User: The target is transcription-repair coupling factor: MSYTYLTAQQLAEKIQYDARTIRNQMKDSIFIEGVHYIRPFGGRKILFVWERIETEMLKFTGLSMDALQ

The starting minibinder is: SRLEAQIEKVRRAAPPELREDVERFLEVVRRSGLSEMKKLWSLFLAYLALERLAAGEMSAEKVARILRKRIEHIRAQ

Predicted starting complex, target first:
């Protein structure tokens, strides 16, 4: 199984948002570590699991991210 | 429209104790100058928070705080 790991900047680019806002949204604990993102070094660095986020958005909207753009 | 459909989906997920906070958030999103993708993203995060609440993984007080913080952020745009 292979996942696409994105920094906050890379995720922001995919959804046409700003990275500062996405990083601030992480403080809300809406996303679950080990599900939507990982801490590859156990510290402050996080990487989002794109396929998981994309799947959640598909469930919410009924459309892939490509179709939303 | 897709935006209105997703707004309704979020509204339906709101328990009674969050009805006012959710309605305020939805109106702010609807009236905002944010792009449609940014609006959908904001609705998506609210929906996930409400799902966490329904699963017993997040308190209603925490969800209300998240919604109010998002309102403040959007209004500052």
């Amino acid at each position: 199984m292979s996942y696409t790991y994105l920094t906050a900047q890379q995720l922001a680019e995919k959804i046409q948002y700003d990275a500062r806002t996405i990083r601030n949204q992480m403080k809300d604990s809406i996303f679950i570590e080990g599900v939507h993102y990982i801490r590859p070094f156990g510290g402050r660095k996080i990487l989002f699991v794109w396929e998981r986020i994309e799947t959640e958005m598909l469930k919410f909207t009924g459309l892939s991210m490509d179709a939303l753009q | 429209s897709r935006l209105e459909a997703q707004i309704e989906k979020v509204r339906r997920a709101a328990p009674p104790e969050l009805r006012e906070d959710v309605e305020r958030f939805l109106e702010v999103v609807r009236r905002s100058g944010l792009s449609e993708m940014k609006k959908l993203w904001s609705l998506f995060l609210a929906y996930l928070a409400l799902e966490r609440l329904a699963a017993g993984e997040m308190s209603a007080e925490k969800v209300a705080r998240i919604l109010r913080k998002r309102i403040e952020h959007i209004r500052a745009q």

Model: All structures and effects described here are computed predictions, and real binding may differ.

User: What does L45V/M58F do to the binder?

Model: L45, in helix 3, rests against the target's Q25 and F31, while loop residue M58 grazes its D28, S29 and I30. The variant ranks lower than the starting design, which remains the parent. V45 trades target F31 for I30, and F58 also meets I30, which binder A49 no longer touches. Poorer coverage of this hydrophobic patch may be responsible, though neither substitution is isolated.

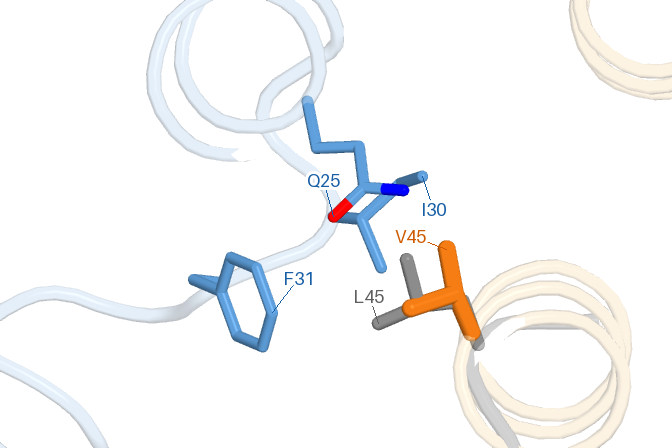
L45V near target Q25, I30 and F31, with the old side chain gray, the new one orange and target residues blue. These views use one predicted model apiece and draw its polar contacts as dashes; some don't hold up in repeat predictions, and the text doesn't count them.

User: What about F44L?

Model: F44, in helix 3, lies against target F31, E56, M57 and F60. Leucine is predicted to be beneficial, and this variant becomes the parent. L44 keeps all those partners but F31, while binder M58 gains contact with target S29, and binder R70 with target Y17. The smaller side chain may let the binder settle differently, although hydrogen bonds are lost elsewhere.

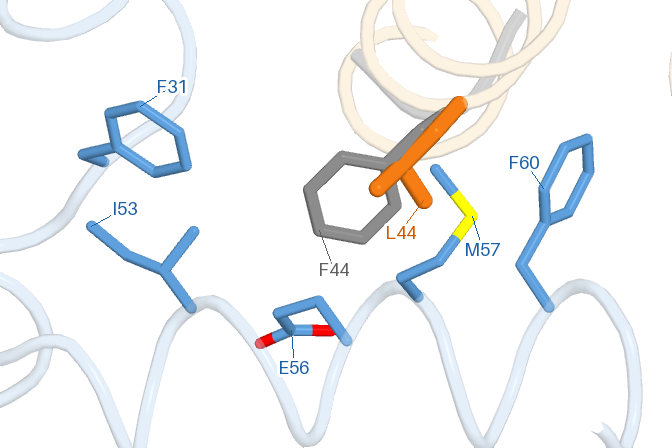
F44L among target F31, I53, E56, M57 and F60.

User: How does L40K/R70E fare?

Model: L40, in helix 3, lightly touches target M57, F60 and L68; R70, in helix 4, lies against target Y17 and hydrogen-bonds to it. Predicted affinity decreases sharply. K40 finds no stable partner, E70 bonds to target Q25, and binder R2 and M37 lose target L68. A charge beside that hydrophobic patch could be the problem, but the two effects cannot be separated here.

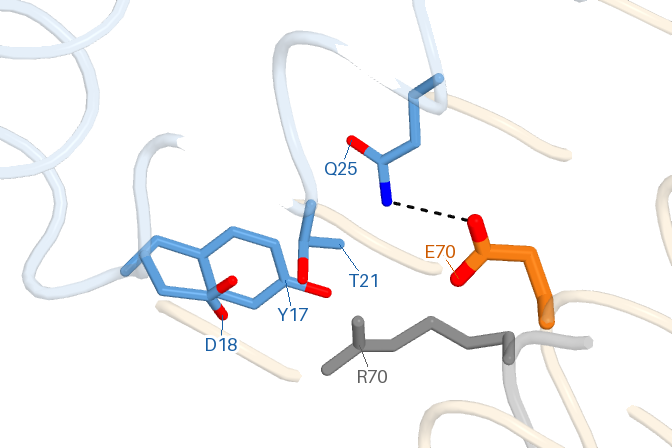
R70E with target Y17, D18, T21 and Q25.

User: And R70I alone?

Model: This removes the arginine that bonds to target Y17. The variant is expected to be a much weaker binder. It has no reliable modelled pose, so a need for a polar side chain here is only an inference.

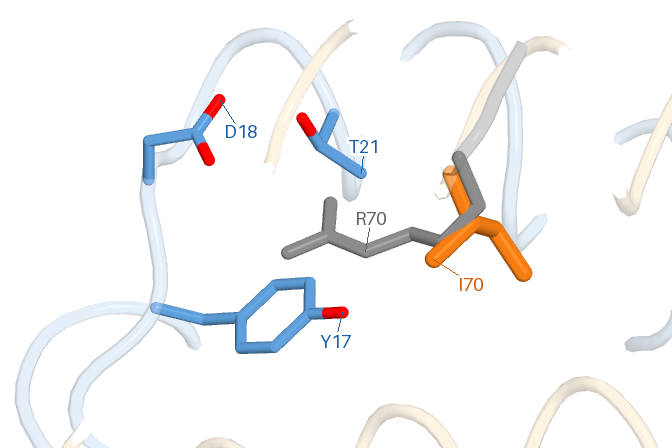
R70I overlaid on the parent's pose, beside target Y17, D18 and T21.

User: What happens with R70E/H73R?

Model: R70 bonds to target Y17, and H73, a turn along helix 4, only brushes target T21. The pair ranks higher and is carried forward. E70 retains a hydrogen bond to Y17, while R73 bonds to target Y17 and T21 and contacts D18. Arginine's reach plausibly suits this polar patch, though the credit belongs to the pair.

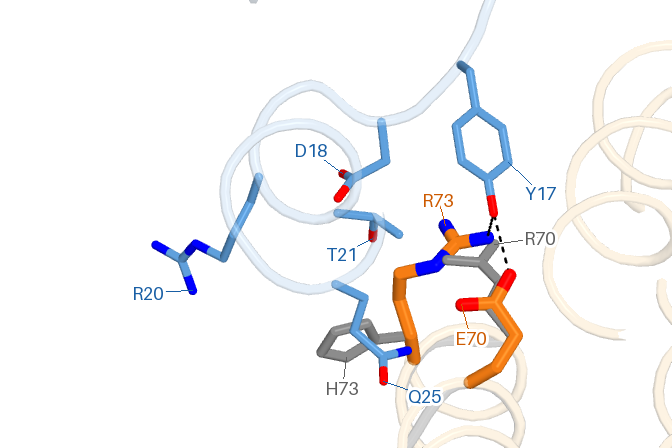
R70E/H73R facing target Y17, D18, R20, T21 and Q25.

User: What is predicted for W41F?

Model: W41, in helix 3, nestles among target I15, Y17, I53, M57 and M65. Phenylalanine is predicted to be strongly deleterious. It keeps I15, Y17 and M57 but misses I53 and M65, suggesting that a single ring is too small for the pocket.

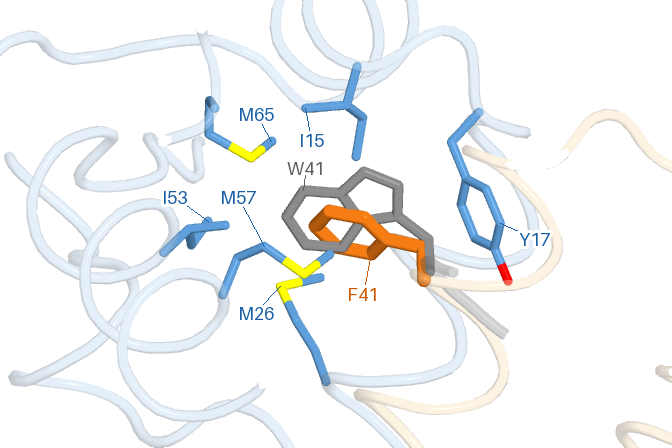
W41F amid target I15, Y17, M26, I53, M57 and M65.

User: And Q6V/W41L?

Model: Q6, in helix 1, touches target F60 and T61 and hydrogen-bonds to the F60 backbone; W41 occupies the pocket just described. This variant ranks far lower and cannot be placed on the target with confidence. Valine's side chain cannot hydrogen-bond and leucine is much smaller than tryptophan, so either could contribute.

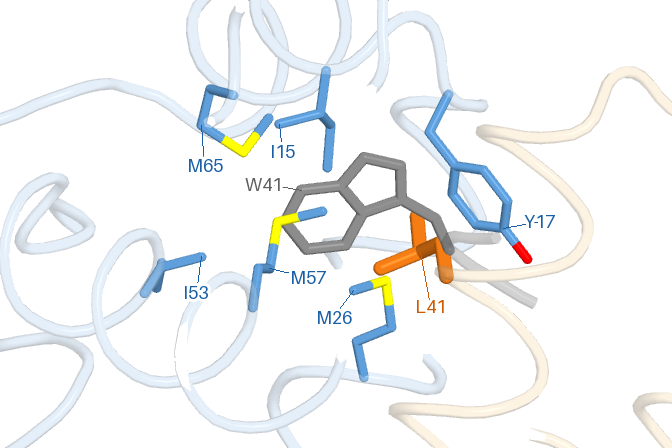
W41L with target I15, Y17, M26, I53, M57 and M65.

User: What does E70M do?

Model: The parent's E70 hydrogen-bonds to target Y17. Methionine is predicted to be very harmful. No dependable pose emerges, but the result echoes isoleucine and suggests that this site disfavors nonpolar side chains.

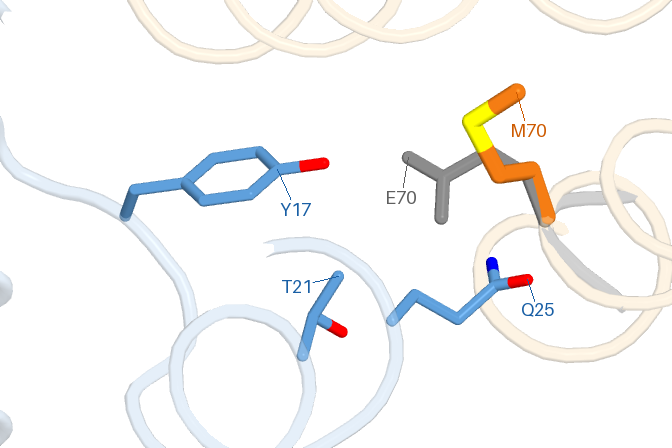
E70M superimposed on the parent's pose, near target Y17, T21 and Q25.

User: How about S42D?

Model: S42, in helix 3, also hydrogen-bonds to target Y17. Predicted affinity increases, and D42 joins the parent. Aspartate bonds to both Y17 and Q25 of the target, and binder W41 now reaches target I22, though binder E70 gives up its bond to Y17. Bridging two polar side chains probably helps seat the helix beside the tryptophan pocket.

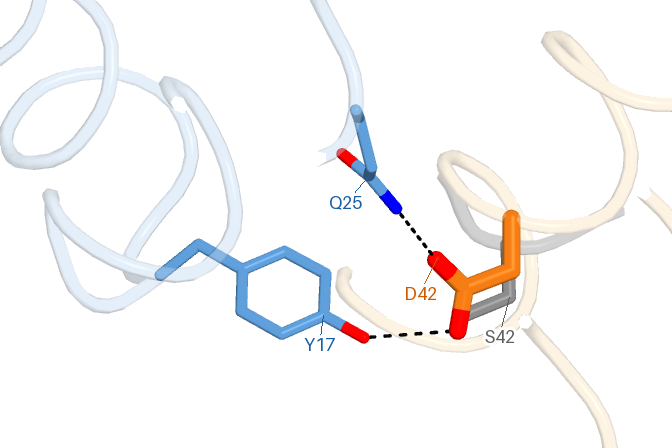
S42D beside target Y17 and Q25.

User: What follows from K9W?

Model: K9, in helix 1, leans on target F60 and bonds to the backbone of target K59 and F60. The variant is expected to be a weaker binder. W9 merely skims F60, and binder Q6 loses target T61. Lysine's flexible amine seems better suited to those backbone carbonyls than a bulky ring.

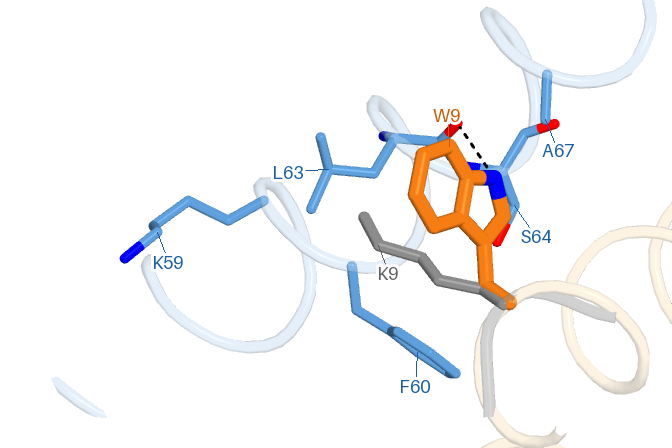
K9W near target K59, F60, L63, S64 and A67.

User: And K9R/L43Y?

Model: K9 makes those backbone bonds, while L43, in helix 3, contacts target F60. Together the substitutions are predicted to be highly deleterious. The pose is uncertain; larger side chains might crowd F60, but neither can be singled out.

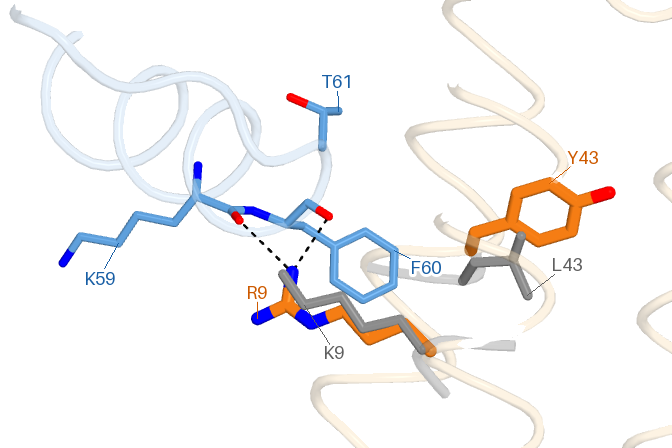
K9R/L43Y around target K59, F60 and T61.

User: What about L40N?

Model: L40 makes only glancing contact with target F60 and L68. Predicted affinity decreases greatly. N40 still grazes F60, so its own contacts explain little. Elsewhere, binder Q6 loses its bond to target F60, D42 its bond to target Q25, and W41 its contact with target I22. Leucine may therefore help position its neighbors.

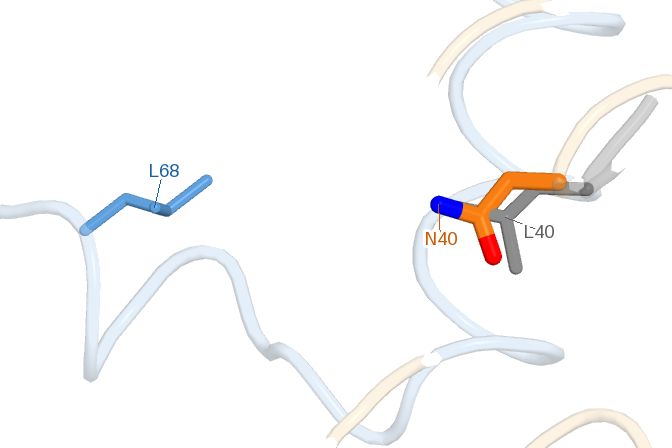
L40N beside target L68.

User: How does W41M compare?

Model: In the current parent, W41 touches target I15, Y17, I22, F31 and I53 and hydrogen-bonds to Q25. Methionine ranks far lower. It retains only I15 and Y17, so hydrophobicity alone seems insufficient without tryptophan's size and shape.

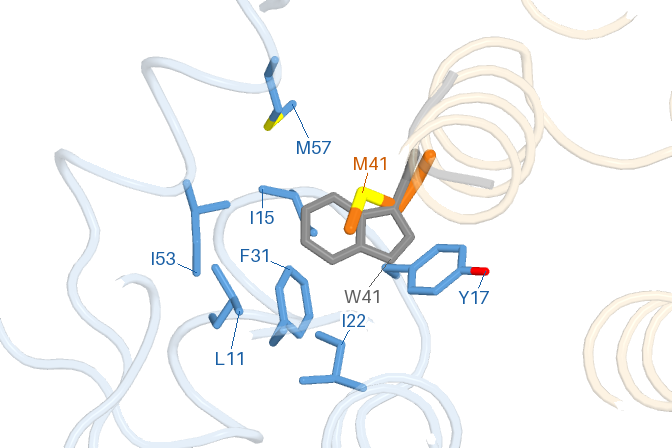
W41M among target L11, I15, Y17, I22, F31, I53 and M57.

User: What does K38M/L48Y give?

Model: Both sit in helix 3, K38 against target Y17 and L48 against target I30 and F31. The combination is predicted to be harmful. Those contacts persist, with M38 adding target Q16 and Y48 adding target H36 and E56, while binder K62 loses its packing against target D28. The broader contact does not explain the result.

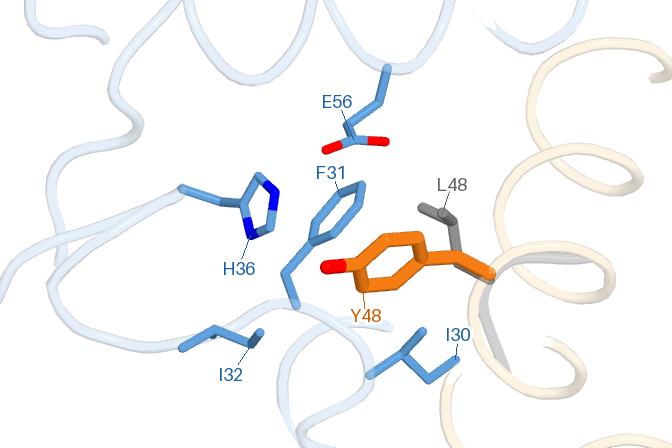
L48Y with target I30, F31, I32, H36 and E56.

User: And D42Y?

Model: D42 bridges target Y17 and Q25. A much weaker binder is expected with tyrosine. Y42 holds Y17 but not Q25; binder R73 loses its bond to Y17, and binder W41 loses target I22. The large ring likely disturbs a network that accommodates serine or aspartate.

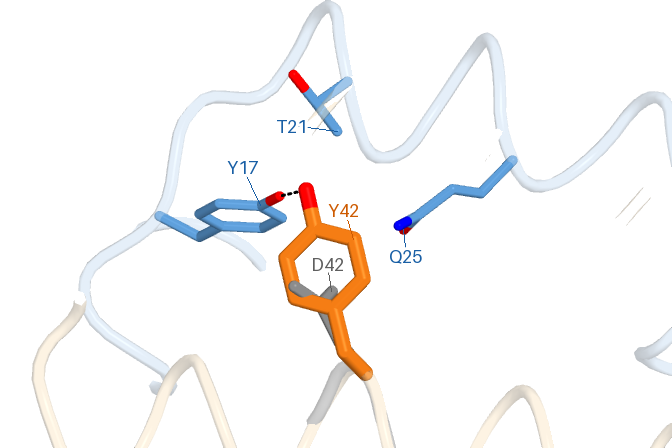
D42Y near target Y17, T21 and Q25.

User: What is the effect of Q6R?

Model: Q6 contacts target F60 and T61 and bonds to the F60 backbone. Arginine is predicted to be neutral, and the parent keeps glutamine. R6 reproduces those interactions, although binder K9 loses its bonds to the target backbone. Either long hydrogen-bond donor apparently serves.

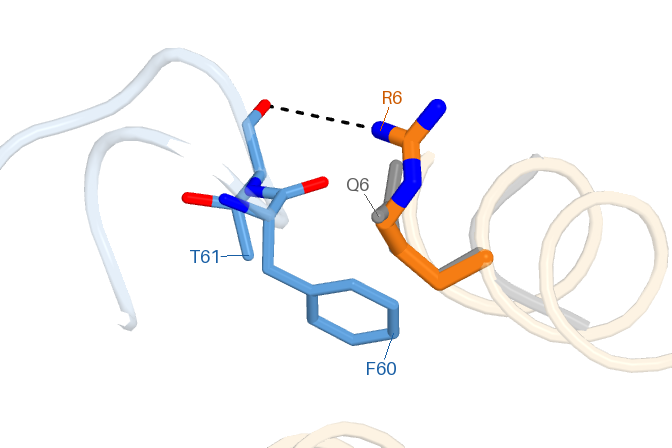
Q6R beside target F60 and T61.

User: How does L43A do?

Model: L43 sits against target F60. The variant ranks lower. A43 still touches F60, but binder W41 loses target I22 and its bond to Q25, and binder E51 comes near the like-charged target E56. Removing bulk may shift helix 3.

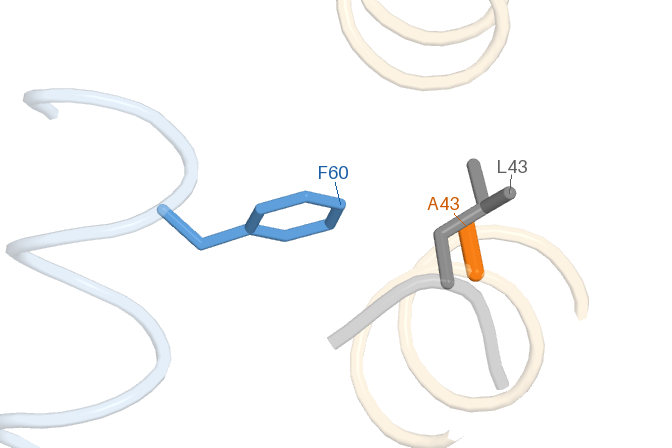
L43A next to target F60.

User: And L43E?

Model: This replaces the same leucine beside target F60. Predicted affinity decreases steeply, with no trustworthy pose to inspect. Burying a carboxylate against an aromatic ring would plausibly cost more than shortening the side chain does.

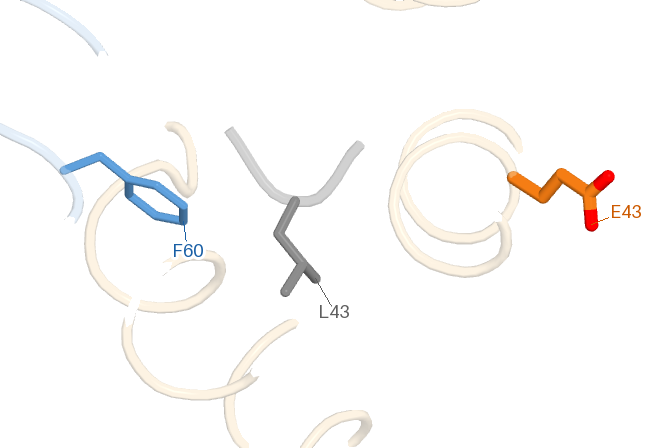
L43E laid over the parent's pose, with target F60.

User: What about E70Q?

Model: E70 now bonds to target Q25 and lies near target D28, another negative charge. Glutamine is predicted to be deleterious. Q70 only brushes target Y17, T21 and Q25, so losing the hydrogen bond may outweigh any relief from repulsion.

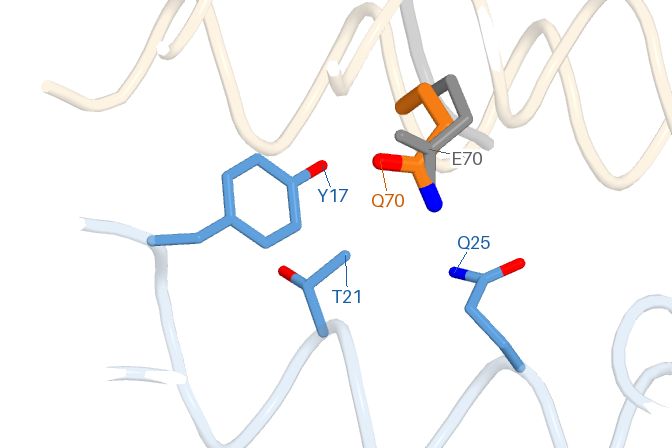
E70Q facing target Y17, T21 and Q25.

User: Which design ranks highest overall, and what does this target want?

Model: The design carrying S42D/F44L/R70E/H73R ranks far higher than the start and has a confidently predicted interface: SRLEAQIEKVRRAAPPELREDVERFLEVVRRSGLSEMKKLWDLLLAYLALERLAAGEMSAEKVARILRKEIERIRAQ

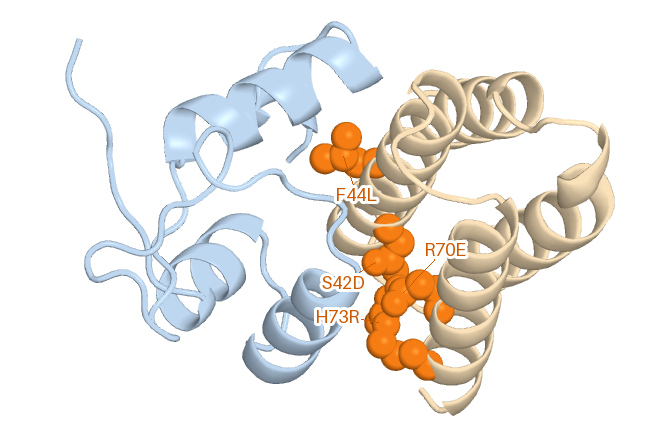
The final complex, with the target pale blue, the binder pale orange and side chains that differ from the start as orange spheres.

The predictions favor a hydrophobic face on binder helix 3. Tryptophan at 41 fills the pocket lined by target I15, Y17, I22, F31 and I53. Leucines at 43 and 44 meet target F60, those at 45 and 48 cover the target's I30 and F31 patch, and L40 appears to support the arrangement despite little direct contact.

Around that face, they favor polar side chains: donors at binder positions 6 and 9 for the target backbone at K59 and F60, aspartate at 42 to bridge target Y17 and Q25, and glutamate at 70 paired with arginine at 73 for target Q25, Y17 and T21.

They disfavor smaller residues at binder position 41, polar or charged ones at 40, alanine or glutamate at 43, bulky rings at 9 or 42, and nonpolar side chains at 70. Extra contacts alone do not ensure higher predicted affinity.